User: The target is a type II toxin-antitoxin system death-on-curing family toxin from Bacteria.
Target sequence: MTSWRWLSEKFILAVHDEHIAVHGGSEGIRDPGLLSSALARPQNLLAYSSPNIFDLAAAYAFGIIRNHPFVDGNKRTSFLAAYVFLDVNEWELIAPETEE
Starting binder sequence: SPPERKRAVMVPFEDENGEPKSYGHVQIRERDGLISVEIEGLGERLEYTFPADSEKAREFARLLQEFVRRLRNREGTPREIWRDFVRKVKELFQ
The structures here are computed, and so is every effect on binding: each is a call based on how a structure prediction model scored the interface, not a measurement. The first candidate is R29→Y, in strand 2 of the binder. How does it fare?

Advisor: It is expected to be a much weaker binder than the starting design, which stays the current lead. In the lead, binder R29 lies against target W91. With Y29 the model doesn't settle on a reliable bound arrangement, so the new contacts can't be read. The likely loss is arginine's positive charge, which suits an electron-rich tryptophan ring.

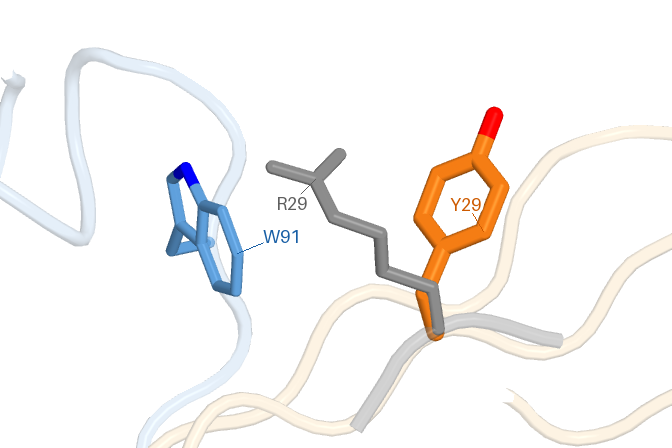
R29→Y beside target W91, with the old side chain in gray, the new one in orange and the target in blue, the variant being laid onto the earlier design's pose. In every panel, a dashed line is a polar contact in that particular model; a bond that most other predictions lack is treated as absent in the text.

User: Next is Q65→R, in helix 1 of the binder. What does that replacement do?

Advisor: By the model, it is about as likely to bind as the current lead, so it is not carried forward. Neither Q65 nor R65 holds a steady contact with the target, which probably explains the flat result. Elsewhere, binder M10 gains target L93 but loses A57, L86 and its backbone hydrogen bond to Y83, while binder P12 gains F62.

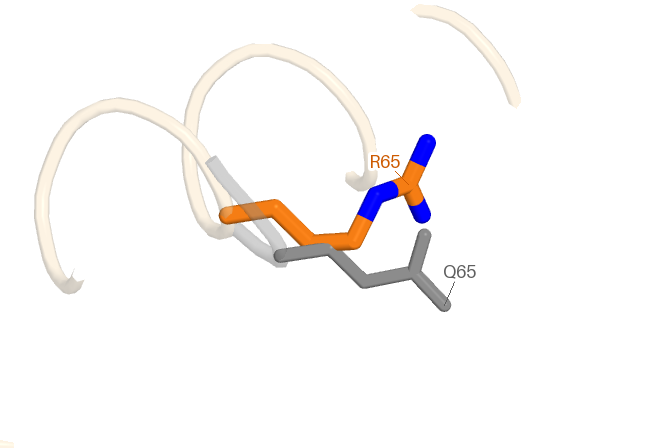
Q65→R on the binder's helix 1, with no target residue close enough to be drawn.

User: And P12→F, in strand 1?

Advisor: This candidate is expected to be a much stronger binder, and it becomes the current lead. The old P12 touches only target F79. F12 reaches A58, A61, F62, F79 and A82, a greasy patch where a large aromatic side chain plausibly buries far more surface than a proline. Binder Y23 also gains D55. M10 gives up its backbone hydrogen bond to Y83, a loss the model evidently tolerates.

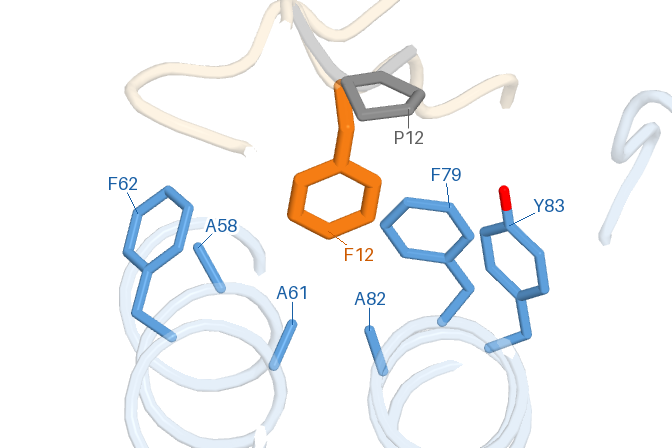
P12→F among target residues A58, A61, F62, F79, A82 and Y83.

User: With F12 in place, what about R72→K in helix 1?

Advisor: No real change is predicted, and the current lead stays. Both R72 and K72 pack against target P96. Both are also long and positively charged, so the swap probably keeps what matters there. Two contacts elsewhere disappear, binder P20 with F62 and binder V68 with I94, without a visible cost.

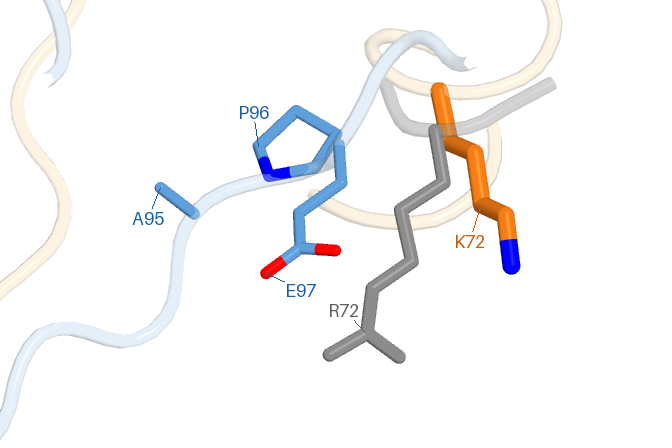
R72→K near target residues A95, P96 and E97.

User: The same kind of swap can be made at the edge of strand 1: R5→K. Does it behave the same way?

Advisor: No, the model makes this one a weaker binder, and the current lead is kept. R5 forms a salt bridge with target E92, whereas K5 makes only faint contact with it. Since both side chains are positive, charge alone doesn't seem to be enough; arginine appears better able to hold the pairing here. Binder E19 also loses its contact with target I65.

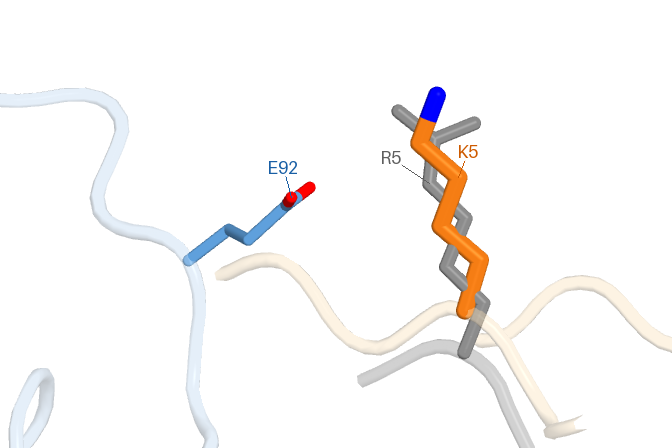
R5→K facing target E92.

User: Now V9→Y, also in strand 1.

Advisor: It is less likely to bind than the current lead, by the model, so V9 remains. Both V9 and Y9 pack on target I94. What changes is the company: binder R7 and V68 both lose their own contacts with I94. A plausible reading is that the bulkier tyrosine crowds its neighbors away from that residue.

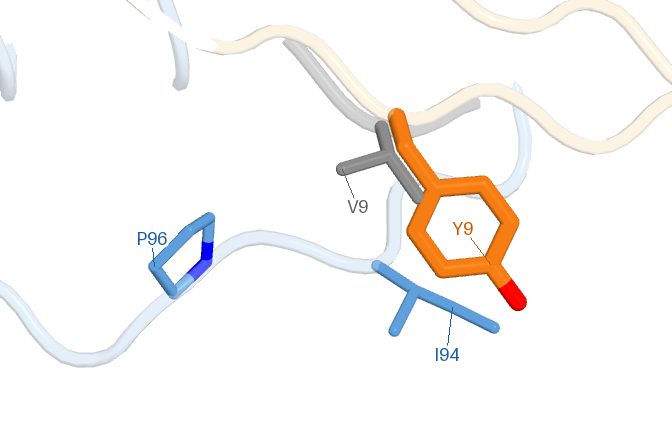
V9→Y next to target residues I94 and P96.

User: Back to position 29. How does R29→H do?

Advisor: It is expected to be a weaker binder, and the lead doesn't change. H29 still packs on target W91, as R29 does, so the contact survives but its quality may not. Histidine is shorter and usually lacks arginine's full positive charge, which would also fit the result for R29→Y. Binder P20 loses F62 as well.

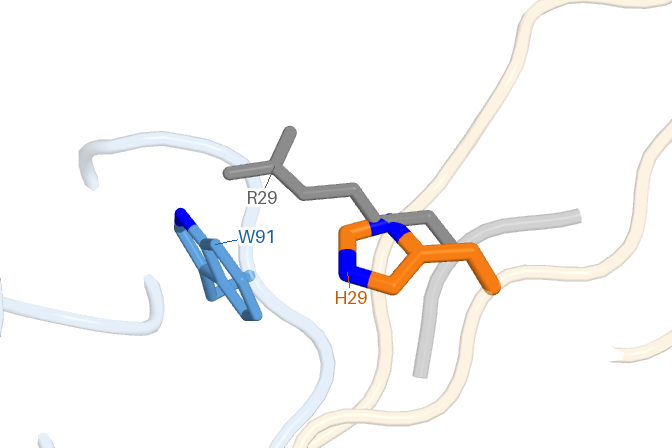
R29→H against target W91.

User: Next comes a pair, K6→N + Q27→F, one replacement in each strand.

Advisor: The pair is predicted to bind much more weakly, so neither replacement is kept. Oddly, both positions hold their contacts: N6 stays on target W91 and keeps the backbone pairing with E92, and F27 stays on F54 and W91, as Q27 did. The damage shows nearby, where binder R5 loses its salt bridge with E92, R29 loses W91 and P20 loses F62. Which replacement is responsible can't be told from the pair.

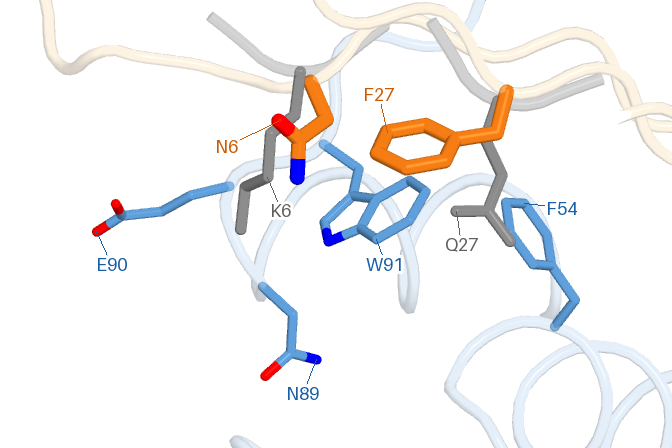
K6→N + Q27→F around target residues F54, N89, E90 and W91.

User: Another pair, this time within strand 1: R7→K + E14→V.

Advisor: A weaker binder, by the model, and the current lead stands. K7 keeps R7's contacts with target E92 and I94. V14 gives up the salt bridge that E14 makes with target K75, leaving only a slight touch on F79. Binder R5 also loses its salt bridge with E92, while R72 gains T98. Losing charge pairs may explain the drop, but the two replacements aren't separated here.

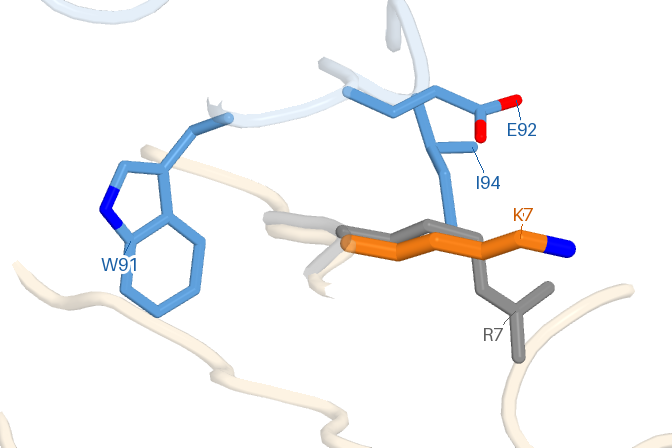
R7→K, from the pair with E14→V, near target residues W91, E92 and I94.

User: What if position 7 changes alone, as R7→V?

Advisor: That candidate is also expected to be a weaker binder, and R7 stays in the lead. V7 still packs on target E92 and I94, so the contact list doesn't explain the drop. Losing a positive charge beside acidic E92 is one possible cause. It can't be the whole story if R7→K also hurts, but that replacement has only been seen alongside E14→V.

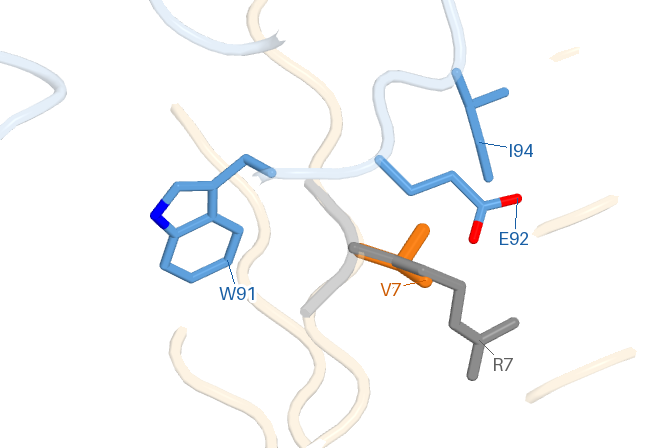
R7→V near target residues W91, E92 and I94.

User: G18→M moves to the loop between the strands. What happens?

Advisor: It is less likely to bind, by the model, and is not carried forward. In the lead, the backbone of G18 hydrogen-bonds to target K75. M18 has no steady contact with the target, and binder E19 loses I65. Glycine has no side chain, so the added bulk may keep the loop from settling where that bond can form.

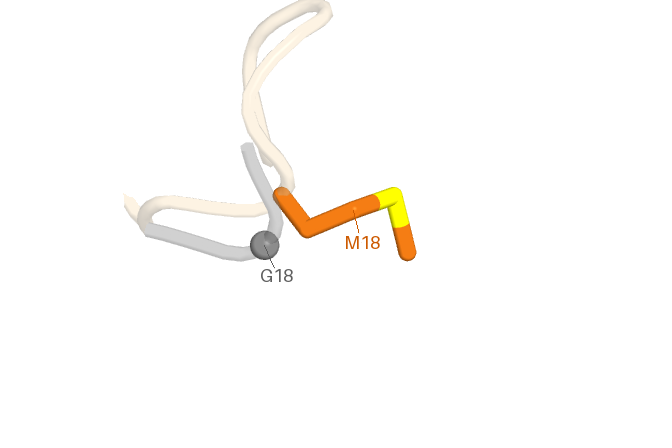
G18→M in the binder's loop, with no target residue close enough to be drawn.

User: Position 5 again, now as R5→W?

Advisor: This is predicted to be a much weaker binder, so R5 is retained. Its salt bridge with target E92 vanishes, and W5 finds no steady contact to replace it. An uncharged tryptophan can't form that charge pair, which is the likely reason, and it agrees with the milder drop for R5→K, where a faint contact remained.

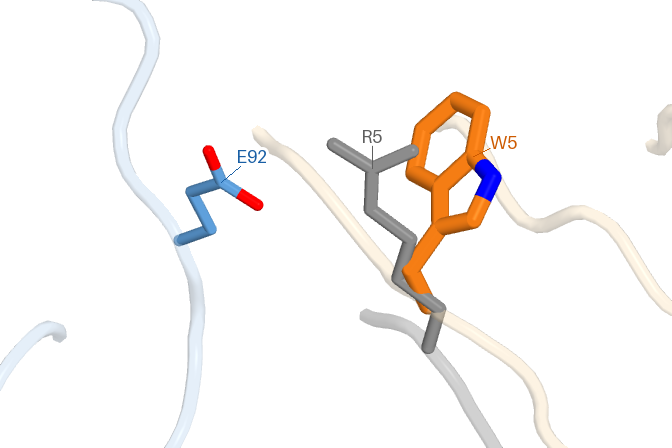
R5→W facing target E92.

User: The next pair is M10→Y + P20→V, in strand 1 and the loop.

Advisor: The model expects much weaker binding, and the current lead is unchanged. On paper Y10 looks busy: its side chain hydrogen-bonds to the backbone of target F54 and A58, and it packs on F54, A57, Y83 and L86. V20 keeps P20's contacts with F62, I65 and F79. Only binder E19's contact with I65 is lost elsewhere. These contacts don't explain the fall, and the pair doesn't show which replacement causes it.

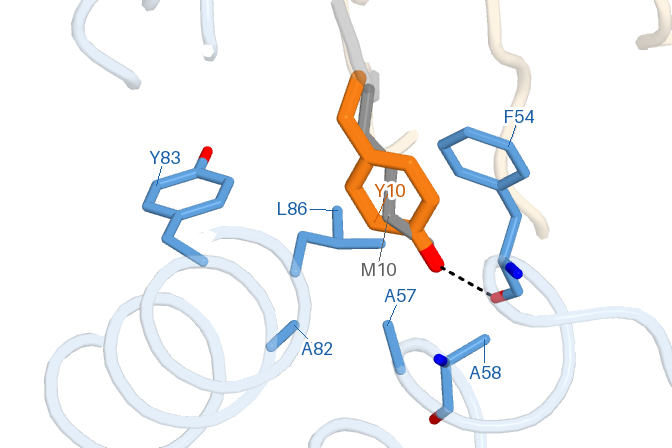
M10→Y, from the pair with P20→V, among target residues F54, A57, A58, A82, Y83 and L86.

User: E14→V appeared in a pair earlier. What does it do alone?

Advisor: Alone, it is predicted to bind about as well as the current lead, which stays. The salt bridge between E14 and target K75 goes, and V14 barely meets F79. Binder F12 gains Y83, while R72 loses P96. The E14 salt bridge therefore seems to add little. That shifts suspicion for the earlier pair towards R7→K, or towards the combination.

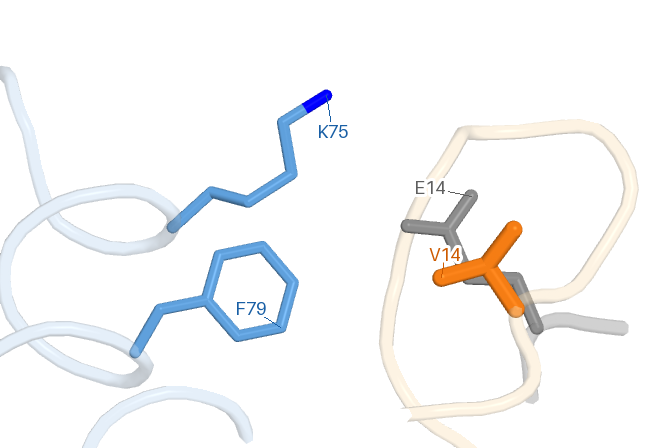
E14→V near target residues K75 and F79.

User: Now H25→Y, in strand 2.

Advisor: It is expected to be a stronger binder, and Y25 joins F12 in the new current lead. H25 packs on target F54. Y25 keeps that contact and adds a hydrogen bond to N52. Tyrosine offers both an aromatic ring and a polar hydroxyl, which plausibly suits a spot with a greasy residue beside a polar one. Binder P20 loses F62 in the process.

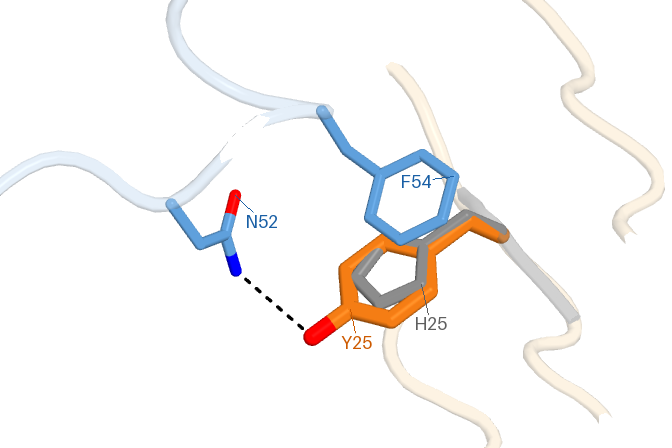
H25→Y beside target residues N52 and F54.

User: Does position 12 need the aromatic ring? Try F12→L.

Advisor: The model calls this a much weaker binder, so F12 stays. L12 touches only target F79, losing A58, A61, F62 and A82. Leucine is greasy but smaller, and probably can't fill the same space. Nearby, binder M10 loses F54 and P20 loses F79. Two backbone hydrogen bonds appear, M10 to Y83 and R72 to T98, but they don't rescue the prediction.

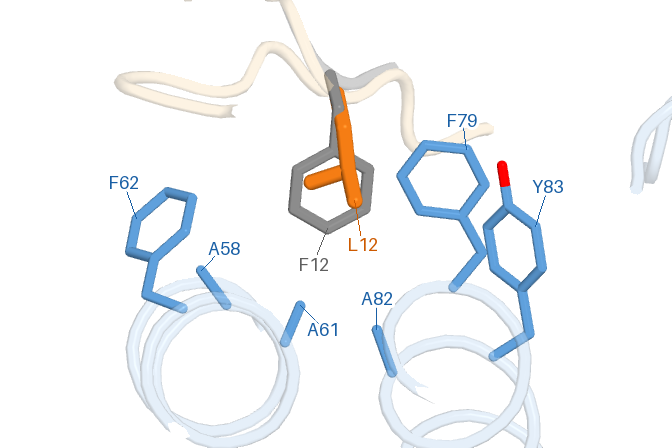
F12→L among target residues A58, A61, F62, F79, A82 and Y83.

User: And M10→L, on the same strand?

Advisor: Little difference is expected, and the current lead holds. M10 packs on target F54, A57, A58 and L86; L10 packs on Y83 and L86. Binder Y23 also loses F54. Fewer contacts without a predicted penalty isn't fully explained, though methionine and leucine are both greasy and similar in size.

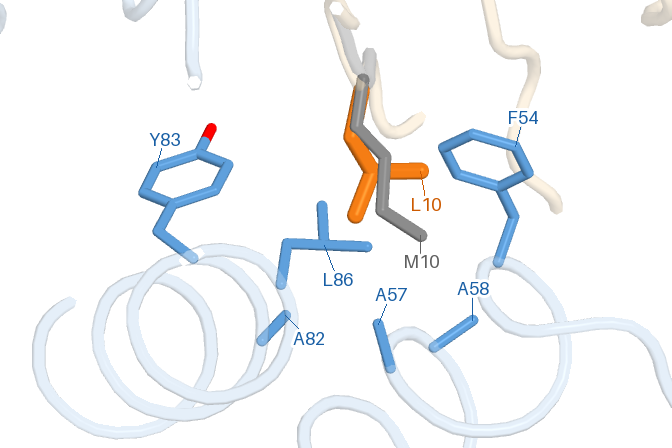
M10→L among target residues F54, A57, A58, A82, Y83 and L86.

User: Another pair: K21→V + R72→E, in strand 2 and helix 1.

Advisor: This candidate is more likely to bind, by the model, and both replacements enter the current lead. Position 21 only grazes target F62 before and after. E72 keeps R72's packing on P96 but loses E97. Meanwhile binder L64 gains I94, and the side chain of Q65 gains hydrogen bonds to the backbone of A95 and E97. Those gains may account for the improvement, but the pair doesn't reveal which replacement brings them.

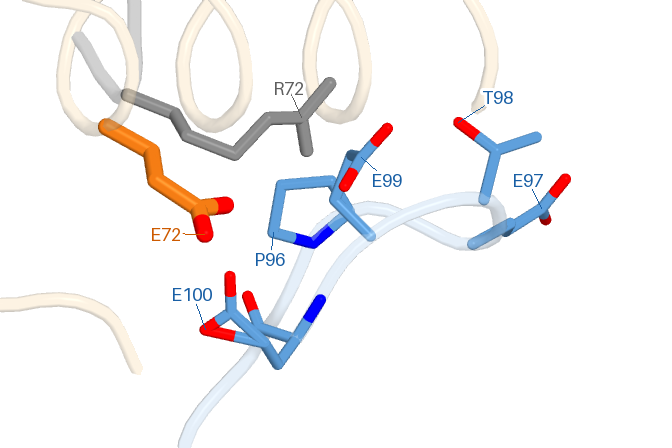
R72→E, from the pair with K21→V, near target residues P96, E97, T98, E99 and E100.

User: On top of that, what about P20→R + Q27→Y?

Advisor: It is expected to be a much weaker binder, so neither is adopted. R20 keeps target K75 and F79 but loses I65, and it puts a positive charge close to the positive K75, a likely source of repulsion. Y27 holds Q27's contacts with F54 and W91. Elsewhere, binder R5 loses its salt bridge with E92, R29 loses W91, and Q65 loses its bond to A95; M10 regains a backbone hydrogen bond to Y83. The blame can't be divided between the two.

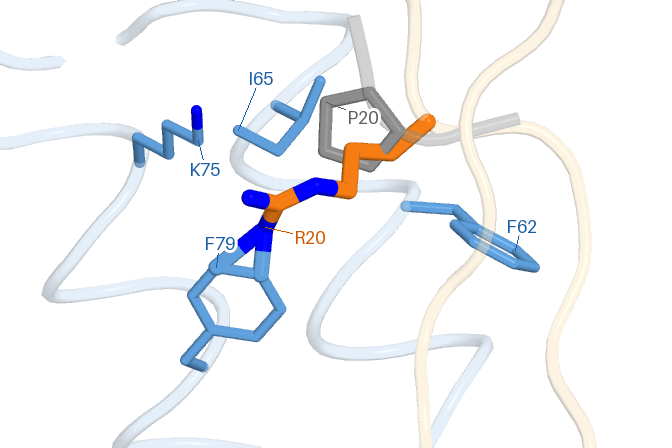
P20→R, from the pair with Q27→Y, near target residues F62, I65, K75 and F79.

User: Which design comes out best, then?

Advisor: The lead carrying P12→F, H25→Y, K21→V and R72→E, which is predicted to be a much stronger binder than the starting design.
Final binder sequence: SPPERKRAVMVFFEDENGEPVSYGYVQIRERDGLISVEIEGLGERLEYTFPADSEKAREFARLLQEFVRRLENREGTPREIWRDFVRKVKELFQ

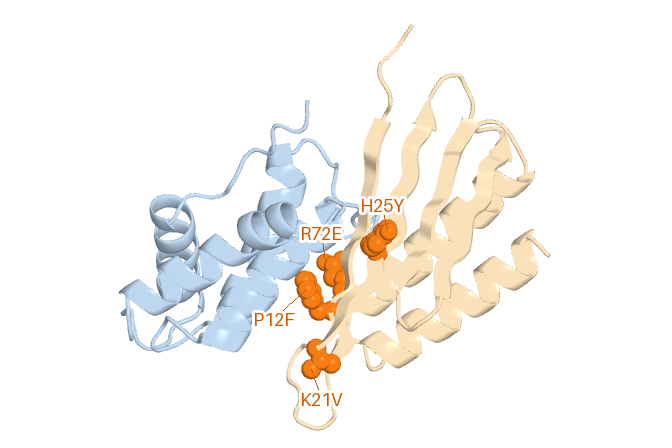
The whole final complex, with the target in pale blue, the binder in pale orange and the side chains that differ from the start as orange spheres.

User: So what does this target want from a binder?

Advisor: The predictions favor a large aromatic side chain at binder position 12, filling the greasy patch of target A58, A61, F62, F79 and A82. Proline and leucine both do much worse there. Position 10 beside it accepts methionine or leucine; tyrosine fell, but only in a pair.

At the other end of the strand, they favor arginine at position 5 to pair with target E92; lysine is weaker and tryptophan much weaker. Arginine also looks best at 29, against W91, and at 7, near E92 and I94, though lysine at 7 was only tried in a pair. Valine at 9 is preferred to bulkier tyrosine.

Tyrosine at 25 suits F54 and N52 together. Glycine at 18 is worth keeping for its backbone bond to K75. At 20, proline is the safer choice, and a positive charge near K75 is best avoided, although both replacements there came in pairs. The same caution covers aromatic residues at 27 and asparagine at 6.

Some positions look forgiving: 14 tolerates losing its charge, and 72 accepts lysine, with glutamate helping only as part of a pair. Arginine at 65 made no difference early on, but Q65 has since gained bonds to the target's backbone, so that result may no longer hold.

The broader lesson is that keeping a contact isn't enough. Several replacements touch the same target residues as before and are still predicted to bind less well, so the size and charge of the side chain deserve as much attention as the contact itself.